Mutations in a nanobody against a Nocardiaceae AAA family ATPase

The surface this nanobody covers on its target, an AAA family ATPase from Nocardiaceae, consists mainly of one face of a helix and the neighbouring strands of a beta sheet. It offers a mixture of aromatic, aliphatic and charged side chains. Every structure here is computed, and each effect on binding is a judgement drawn from the modelled interface, with nothing measured.

The target sequence is: MIRVLVGPPCAGKSTYIAEHAEPGDTIVDFDALAKAFGSTAHHDTPLSMRRVVHAARHAAITQILMGRVENAWIIDTDPTRMMKAQYRRAGAEIVLLDPGLADCLQRAAEDNRPDWTADQIRRWYRMRKTA

The starting nanobody sequence is: DVQLVESGGGLVQPGGSLRLSCAASGFTSSILDMGWFRQAPGKEREFIGAISWKTGAEYYAVSEKGRFTISRDNSKNTLYLQMNSLRPEDTAVYYCAAVPRPPRSIIDPASWAYWGQGTLVTVSS

In silico complex, binder last:
């Protein structure tokens, strides 16, 4: 089963996966990939590395959607319409984590996220109002 | 050995609001997630959303437009569904469900272990 978790930064997507994933499940998480490539930044991957991490993430998602693994978790904060269609074509379950703007902002502060994280959270909620 | 009881259903006009409750009893310490499904006449049960009972993380069917909000009161072992801007197509029997372990499929009713009897919501002009 492929599961795609959609939601704003600090919605609890990684915590949900930690609570629900079984040993051996494949997990695609941008921040985990960045760490594997040598990033030491807390949720603040250097710009020079972002293109590399995005390319690796995209390649991993492509292989998962081709059915290379039995069980997978994909964190995708705000998938495009095209990505949603690809997920559905592969039989993925797409679920939304939405604790609300105030809770996400509080969690970002408690987790010492970079200042731009709050702007990303606010943007995510603004874009949902227009959808 | 977990019992779920829904309440709060009824007749409501289009554009109205309704709050459903689901009280859990029995071996409630075993609950991992609790959530809401609905079944419209002639349709299969449809996943609405759920909450992680330990962390309070809410998650929803991606098709939801933000009209429905799930919440909980752990002191009362109660799950809520706040429904706003109701439409005639929201007419359904609304079910509370729970799982003690991660479901194989989040949106498949067959993956959920405990069920309430349902409460009917009718949206009619």
């Amino acid at each position: 089963m492929i599961r795609v978790l959609v939601g704003p930064p600090c919605a609890g997507k990684s915590t949900y996966i930690a609570e629900h994933a079984e040993p051996g499940d494949t997990i695609v998480d941008f921040d985990a990939l960045a760490k594997a490539f040598g990033s030491t930044a807390h949720h603040d991957t250097p710009l020079s590395m972002r293109r590399v991490v995005h390319a690796a993430r995209h390649a991993a998602i492509t292989q998962i959607l081709m059915g290379r693994v039995e069980n997978a978790w994909i964190i995708d904060t705000d998938p495009t319409r095209m990505m949603k269609a690809q997920y559905r074509r592969a039989g993925a379950e797409i679920v939304l984590l939405d604790p609300g703007l105030a809770d996400c902002l509080q969690r970002a502060a408690e987790d010492n996220r970079p200042d731009w994280t709050a702007d990303q959270i606010r943007r995510w909620y603004r874009m949902r109002k227009t959808a | 050995d977990v019992q779920l009881v829904e309440s709060g259903g009824g007749l409501v006009q289009p554009g109205g609001s309704l709050r459903l409750s689901c009280a859990a009893s029995g071996f409630t310490s075993s609950i991992l997630d609790m959530g809401w499904f609905r079944q419209a006449p002639g349709k299969e049960r449809e996943f609405i959303g759920a909450i992680s009972w330990k962390t309070g993380a809410e998650y929803y069917a991606v098709s939801e437009k933000g009209r429905f909000t799930i919440s909980r009161d752990n002191s009362k072992n109660t799950l809520y569904l706040q429904m706003n801007s109701l439409r005639p197509e929201d007419t359904a029997v609304y079910y509370c469900a729970a799982v003690p372990r991660p479901p194989r499929s989040i949106i498949d009713p067959a993956s959920w272990a405990y069920w309430g009897q349902g409460t009917l919501v009718t949206v009619s002009s």

Residues are numbered sequentially along each chain, without an antibody numbering scheme. At the start, the binder's CDR1 and CDR2 loops meet the target helix at Tyr16, Glu19 and His20, while binder framework residue Tyr60 pairs its backbone with target Leu96. CDR3 reaches His20 and the target's strand residues Arg3, Glu93 and Val95. Each candidate is made from the running best, initially this design, and compared with it.

The Lys54Tyr candidate is predicted to be a worse binder than the running best. Lys54, in CDR2, only grazes target Glu19, yet with tyrosine there the nanobody cannot be placed reliably on the target. Losing a positive charge near the glutamate may matter, but so faint a contact does not settle the cause.

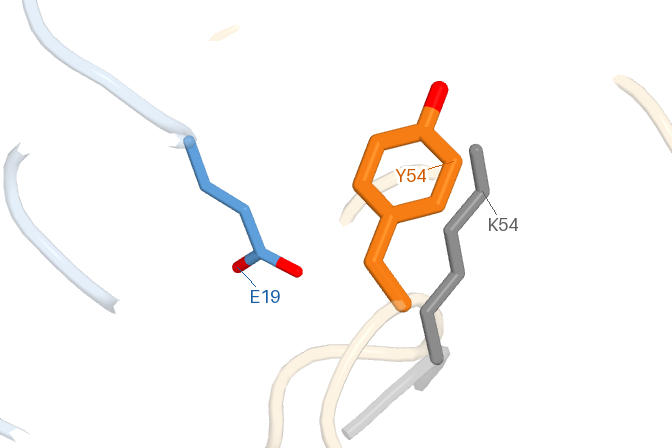
Lys54Tyr beside target Glu19, with the old side chain in gray, the new one in orange and target residues in blue. Here and below, any dashes link polar atoms that lie close in one sampled model; the text follows the consensus of the predictions, so the two can differ.

Together, Ser52Ala, Tyr59Phe and Asp108His are predicted to be detrimental to binding. In CDR2, Ser52 hydrogen bonds to target Glu19 and Tyr59 lies against target Tyr16 and Leu97, while Asp108 in CDR3 hardly reaches target Glu93. The candidate has no dependable binding position. Removing two hydroxyl groups near the helix is a plausible cost, although no mutation can be blamed individually.

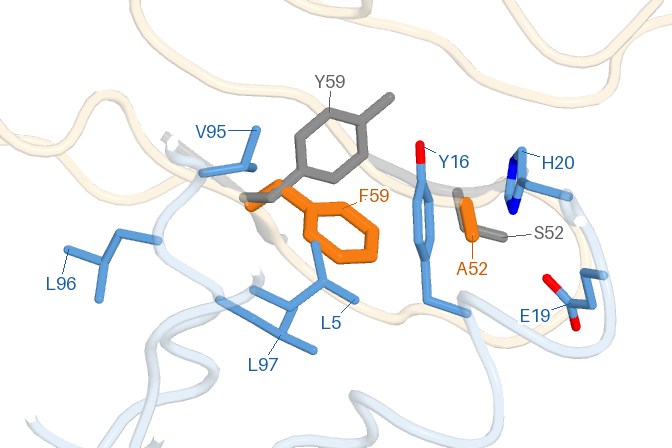
Tyr59Phe and Ser52Ala, with target residues including Tyr16, Glu19, His20 and Leu97.

Checked in silico, Arg104Glu looks like a downgrade. Arg104 in CDR3 hydrogen bonds through its backbone to target Arg3, and after the charge reversal the modelled complex becomes uncertain. Glutamate might seem the natural partner for a target arginine, but proximity does not guarantee that two side chains can pair.

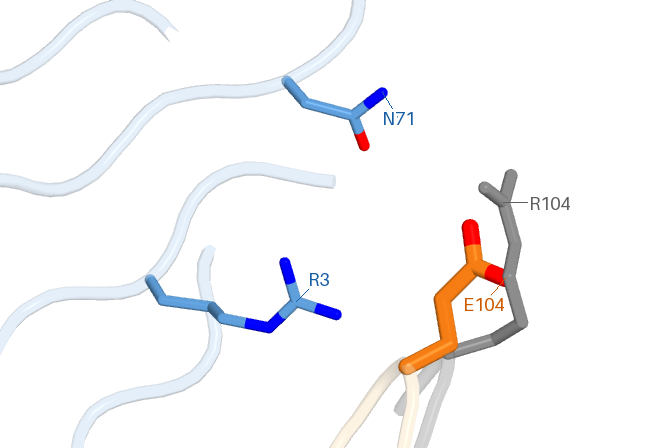
Arg104Glu overlaid on the earlier design's pose, near target Arg3 and Asn71.

The Arg104Met candidate seems, by prediction, to bind less strongly than the running best. Methionine is long but uncharged, and again no clear binding arrangement emerges. Like glutamate, it retains the backbone atoms that could bond to target Arg3, so the contacts explain neither result.

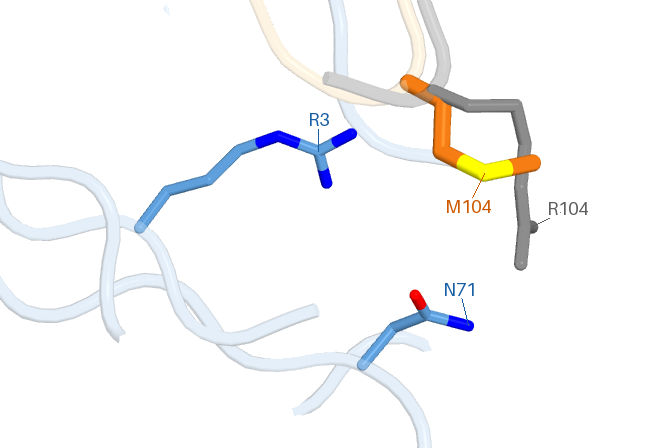
Arg104Met superimposed on the earlier design's pose, with target Arg3 and Asn71.

For Ala57Ile, the computed call is far better. Alanine at this CDR2 position has no consistent contact, whereas isoleucine nestles against target Gly12, Thr15, Tyr16 and Leu97. Binder Thr55 also gains a hydrogen bond to target Glu19. The larger, branched side chain probably fills a space between helix and strand, burying nonpolar surface that a methyl group cannot reach. Ala57Ile is carried forward.

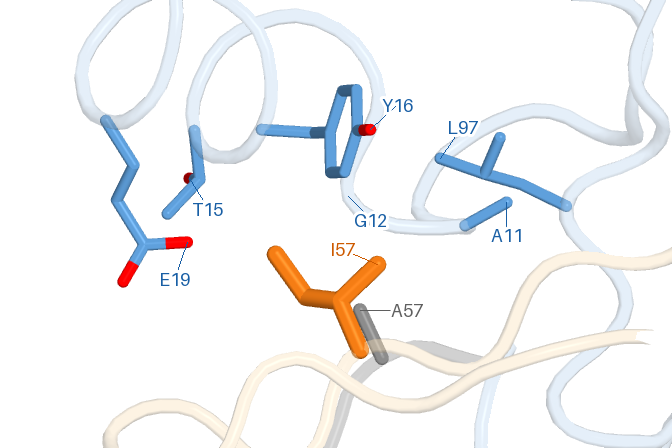
Ala57Ile among target residues including Gly12, Thr15, Tyr16 and Leu97.

The candidate with Arg104Trp, Ser105Lys and Ile107Lys, all in CDR3, is modelled as a far worse binder than the running best. Trp104 keeps the backbone bond to target Arg3. Lys105 rests on target Met1, giving up the serine's hydrogen bond to target Glu93. Lys107 still lies against Glu93 and adds hydrogen bonds from its backbone to that residue and to the backbone of target Ile94. Neither lysine forms a salt bridge with the glutamate, so their charges may be poorly compensated.

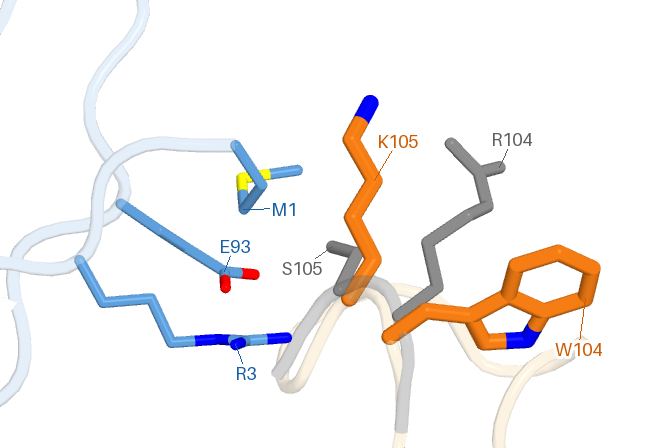
Arg104Trp and Ser105Lys beside target Met1, Arg3 and Glu93.

Applied to this binder, Lys54Asn, Thr55Asn and Ser105Thr are predicted to be highly detrimental. Both asparagines hydrogen bond to target Glu19, as only Thr55 does beforehand, and the packing at position 55 shifts from Glu19 to target Thr15. Binder Val62 gains contact with target Val95. Thr105 touches target Met1 and Glu93 but lacks the serine's hydrogen bond. The previous candidate loses that bond too, which suggests it has value, though neither isolates it.

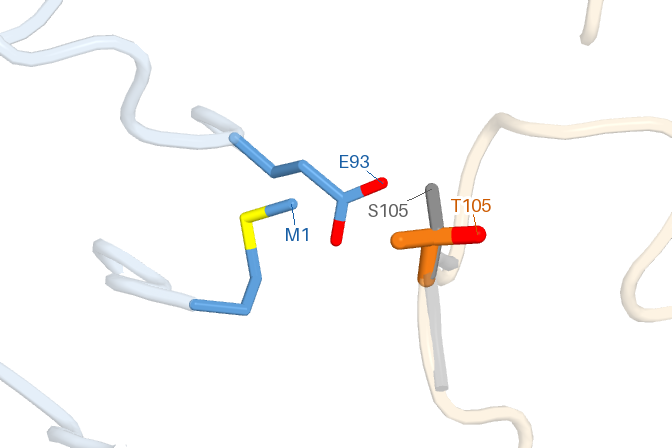
Ser105Thr with target Met1 and Glu93.

In silico, Glu58Pro looks like an upgrade. The CDR2 glutamate only skims the target from Leu96 to Pro99, while proline sits against Pro99. Proline restricts the backbone and may steady this stretch, and it also removes a negative charge near target Asp98. Those effects could outweigh the lost hydrogen bond from binder Thr55 to target Glu19 and the lost contact of binder Ile57 with target Tyr16. Glu58Pro joins the running best.

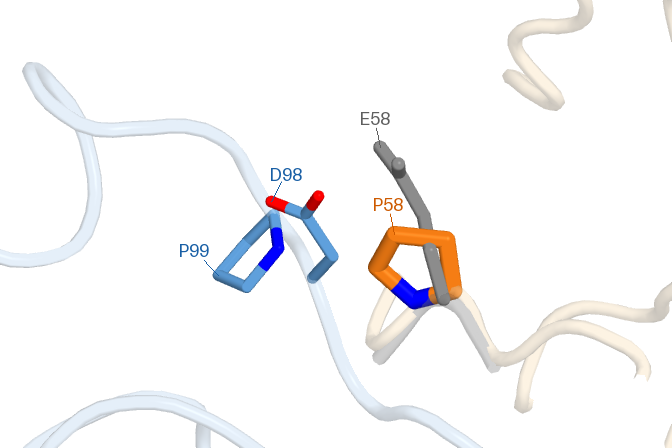
Glu58Pro next to target Asp98 and Pro99.

With Thr55Ala, Ile106Leu and Asp108Ser, the nanobody is expected to bind more strongly than the running best. Leu106 in CDR3 keeps the isoleucine's contacts with target Arg3 and Val95 and its backbone bond to Glu93, and also reaches target Trp73, perhaps because leucine branches farther from the backbone. Ala55 largely withdraws from target Glu19, and Ser108 brushes Glu93 where aspartate has no lasting contact.

Elsewhere, target Tyr16 gains a hydrogen bond from binder Asp33 and contacts from binder Ser52 and Ile57. Ser52 loses its bond to Glu19, and binder Ile107 loses a backbone bond to Glu93. The credit cannot be divided, and all three mutations are kept.

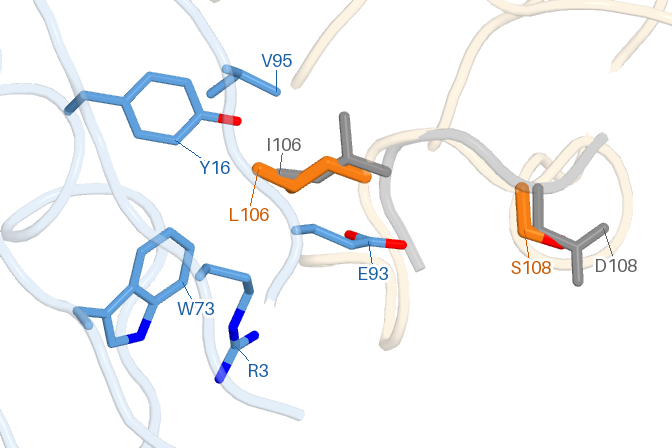
Ile106Leu and Asp108Ser with target Arg3, Tyr16, Trp73, Glu93 and Val95.

For Tyr59Phe, Arg104Gly and Leu106Glu, the prediction is far worse. No trustworthy arrangement of the complex remains. Phenylalanine lacks the hydroxyl of Tyr59, which now hydrogen bonds to target Tyr16, and glycine may loosen CDR3 at a position in faint contact with target Met1 and Arg3. Glutamate brings a charge where Leu106 meets the hydrophobic Trp73 and Val95 of the target. Any of these could contribute.

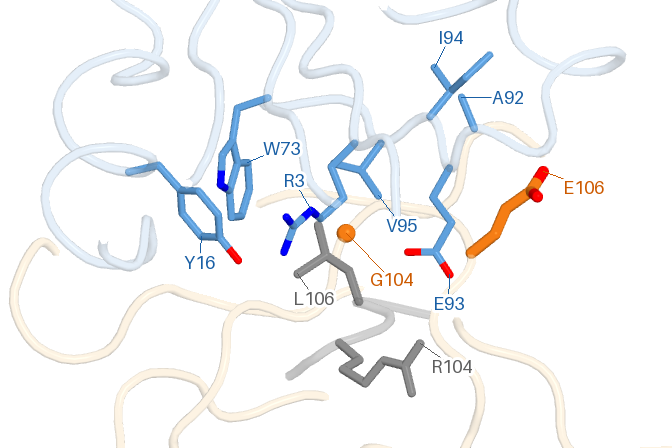
Leu106Glu and Arg104Gly laid onto the earlier design's pose, with target residues including Arg3, Trp73, Glu93 and Val95.

The Ile107Thr candidate is predicted to be about as good a binder as the running best. Isoleucine leans on target Glu93, whereas threonine hydrogen bonds to it through both backbone and side chain. Trading packing for polar bonds appears to come out even, possibly because the polar groups must give up water to pair. Ile107 stays.

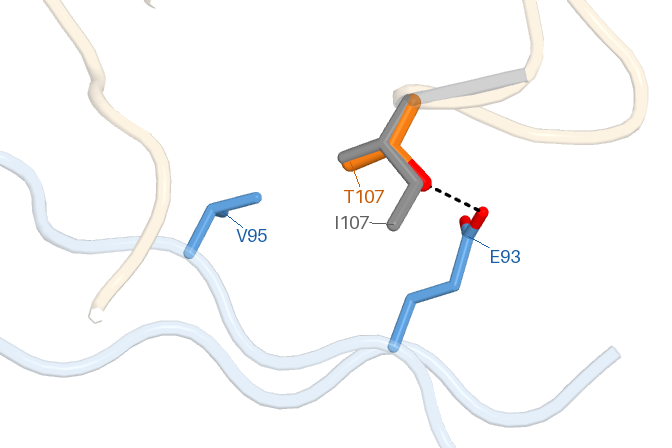
Ile107Thr near target Glu93 and Val95.

Ile57Gln is predicted to be detrimental to binding. Glutamine finds a hydrogen bond to target Arg107 but abandons the isoleucine's contacts with target Gly12, Thr15, Tyr16 and Leu97. Binder Pro58 also loses its backbone pairing with target Asp98, and binder Val62 its contact with target Val95. A polar bond seems a poor substitute for filling this space.

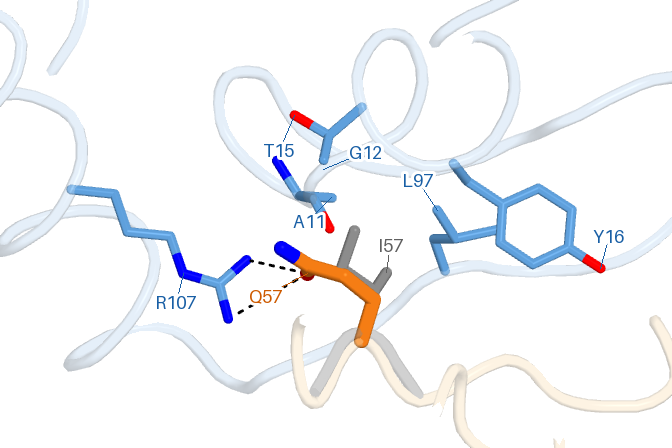
Ile57Gln with target residues including Thr15, Tyr16, Leu97 and Arg107.

Checked computationally, Asp33Glu looks like a downgrade. Both acids at this CDR1 position hydrogen bond to target Tyr16 and His20 and lie against His20, and glutamate adds packing against Tyr16. However, the neighbouring binder residue Leu32 loses its contact with His20. The extra methylene may push the loop out of place, which would explain why a conservative mutation carries a cost.

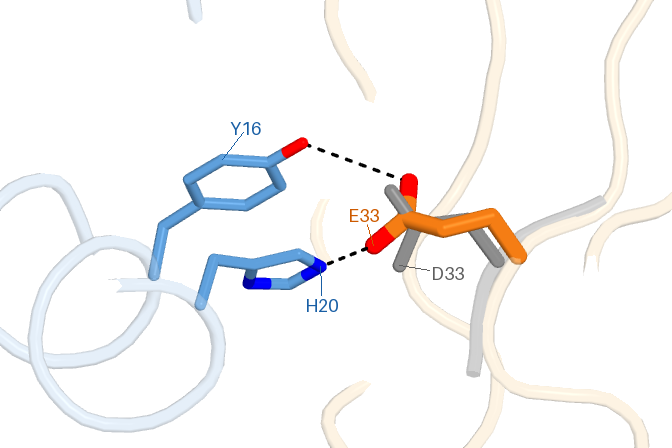
Asp33Glu facing target Tyr16 and His20.

The candidate with Ile57Thr, Leu106Ala and Ile107Lys seems, as modelled, to bind far less strongly than the running best. Thr57 hydrogen bonds to target Arg107 but retains only Leu97 among the isoleucine's partners. Ala106 keeps its backbone bond to target Glu93 while losing Arg3, Trp73 and Val95, and Lys107 stays against Glu93 and adds a backbone bond to it. Binder Ser52 swings from target Tyr16 back to Glu19, binder Asp33 loses its bond to Tyr16, and binder Leu32 leaves target His20. Shrinking two hydrophobic side chains at once is a likely cause.

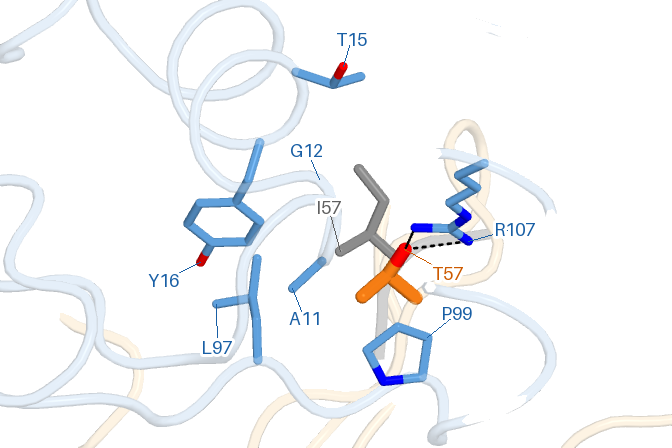
Ile57Thr with target residues including Gly12, Tyr16, Leu97 and Arg107.

For Ser108Asn, the computed call is no real difference. Both small polar side chains make only glancing contact with target Glu93, as one would expect at the rim of an interface. Ser108 is retained.

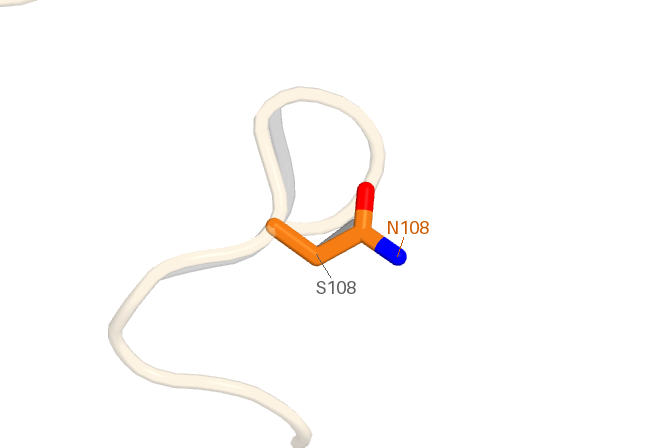
Ser108Asn, with no target residue close enough to be drawn.

The Pro102His candidate is expected to be about as good a binder as the running best. Proline in CDR3 rests on target His20. Histidine keeps that contact, hydrogen bonds to the His20 backbone and reaches target Glu22. The added contacts may simply offset the loss of proline's rigidity, and the mutation is not carried forward.

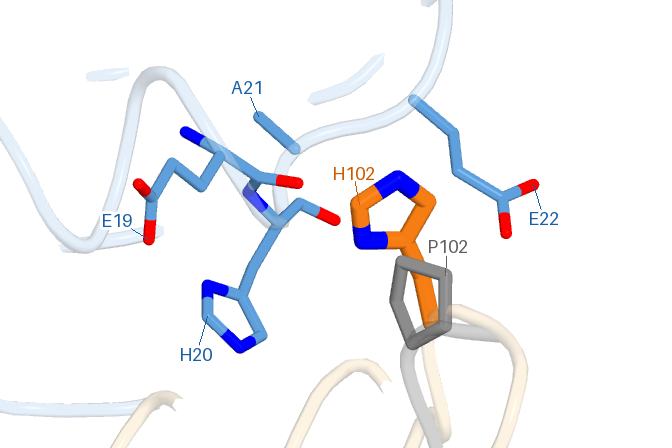
Pro102His alongside target Glu19, His20, Ala21 and Glu22.

Applied to the running best, Ser52Glu is predicted to be severely detrimental. The small CDR2 serine sits against target Tyr16, and with glutamate the nanobody has no well-defined placement. The longer side chain probably crowds the helix while bringing a negative charge near target Glu19.

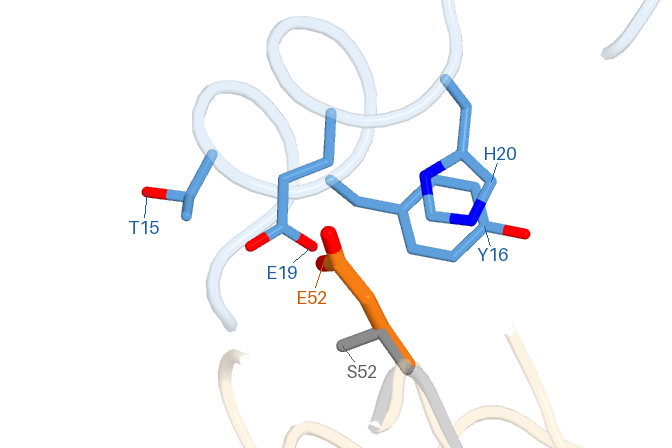
Ser52Glu overlaid on the earlier design's pose, with target Thr15, Tyr16, Glu19 and His20.

In silico, Asp33Ser, Pro102Lys and Arg104Ile together look like a large downgrade. Lys102 keeps contact with target His20 and adds a salt bridge to Glu22 and a hydrogen bond to the Ala21 backbone. Ile104 bonds through its backbone to target Arg3, which Arg104 now only grazes. But Ser33 loses the aspartate's hydrogen bonds to target Tyr16 and His20, and binder Val62 parts from target Val95. These losses plausibly outweigh the gains, though the mutations are not separated here.

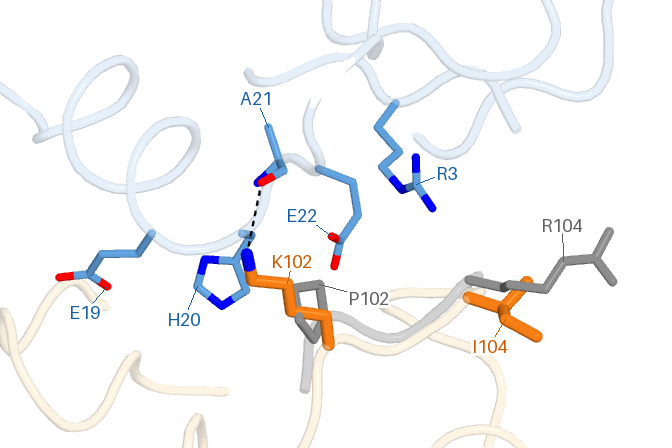
Pro102Lys and Arg104Ile with target Arg3, Glu19, His20, Ala21 and Glu22.

The best design overall carries Thr55Ala, Ala57Ile, Glu58Pro, Ile106Leu and Asp108Ser. It is predicted to bind far better than the starting design, and its interface is modelled with confidence.

Its sequence is: DVQLVESGGGLVQPGGSLRLSCAASGFTSSILDMGWFRQAPGKEREFIGAISWKAGIPYYAVSEKGRFTISRDNSKNTLYLQMNSLRPEDTAVYYCAAVPRPPRSLISPASWAYWGQGTLVTVSS

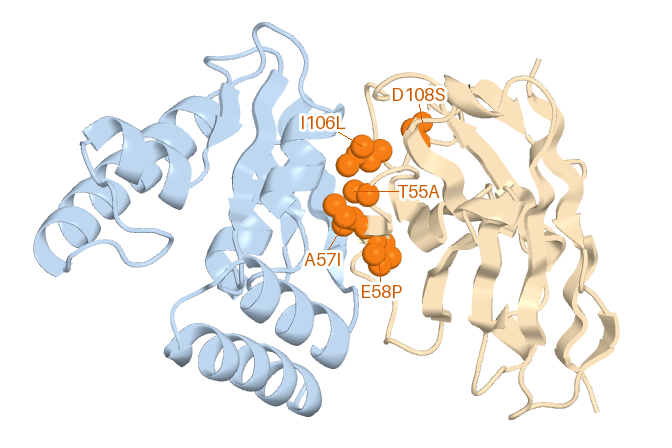
The whole final complex, with the target in pale blue, the binder in pale orange and side chains that differ from the start as orange spheres.

For this target, the predictions favor hydrophobic side chains at two binder positions. The clearest case is isoleucine at 57, between the target helix and Leu97, where alanine and glutamine both fare worse. Leucine at 106 covers target Arg3, Trp73 and Val95, although its support comes only from combined mutations. Proline is favored over glutamate at 58, within a stretch where binder Pro58 and Tyr60 pair with the target backbone and Tyr59 and Val62 cover the strand's nonpolar side chains.

The favored polar contacts are closely fitted: aspartate at 33 for target Tyr16 and His20, a small serine at 52 and, less certainly, the hydroxyls of binder Tyr59 and Ser105. Positions 102, 107 and 108 tolerate histidine, threonine and asparagine respectively. The predictions argue against glutamate at 33 or 52, tyrosine at 54, and smaller or more polar replacements for Ile57 and Leu106. They also favor keeping Arg104, for reasons its contacts do not reveal, and give no reward for adding hydrogen bonds or a salt bridge at the expense of these established contacts.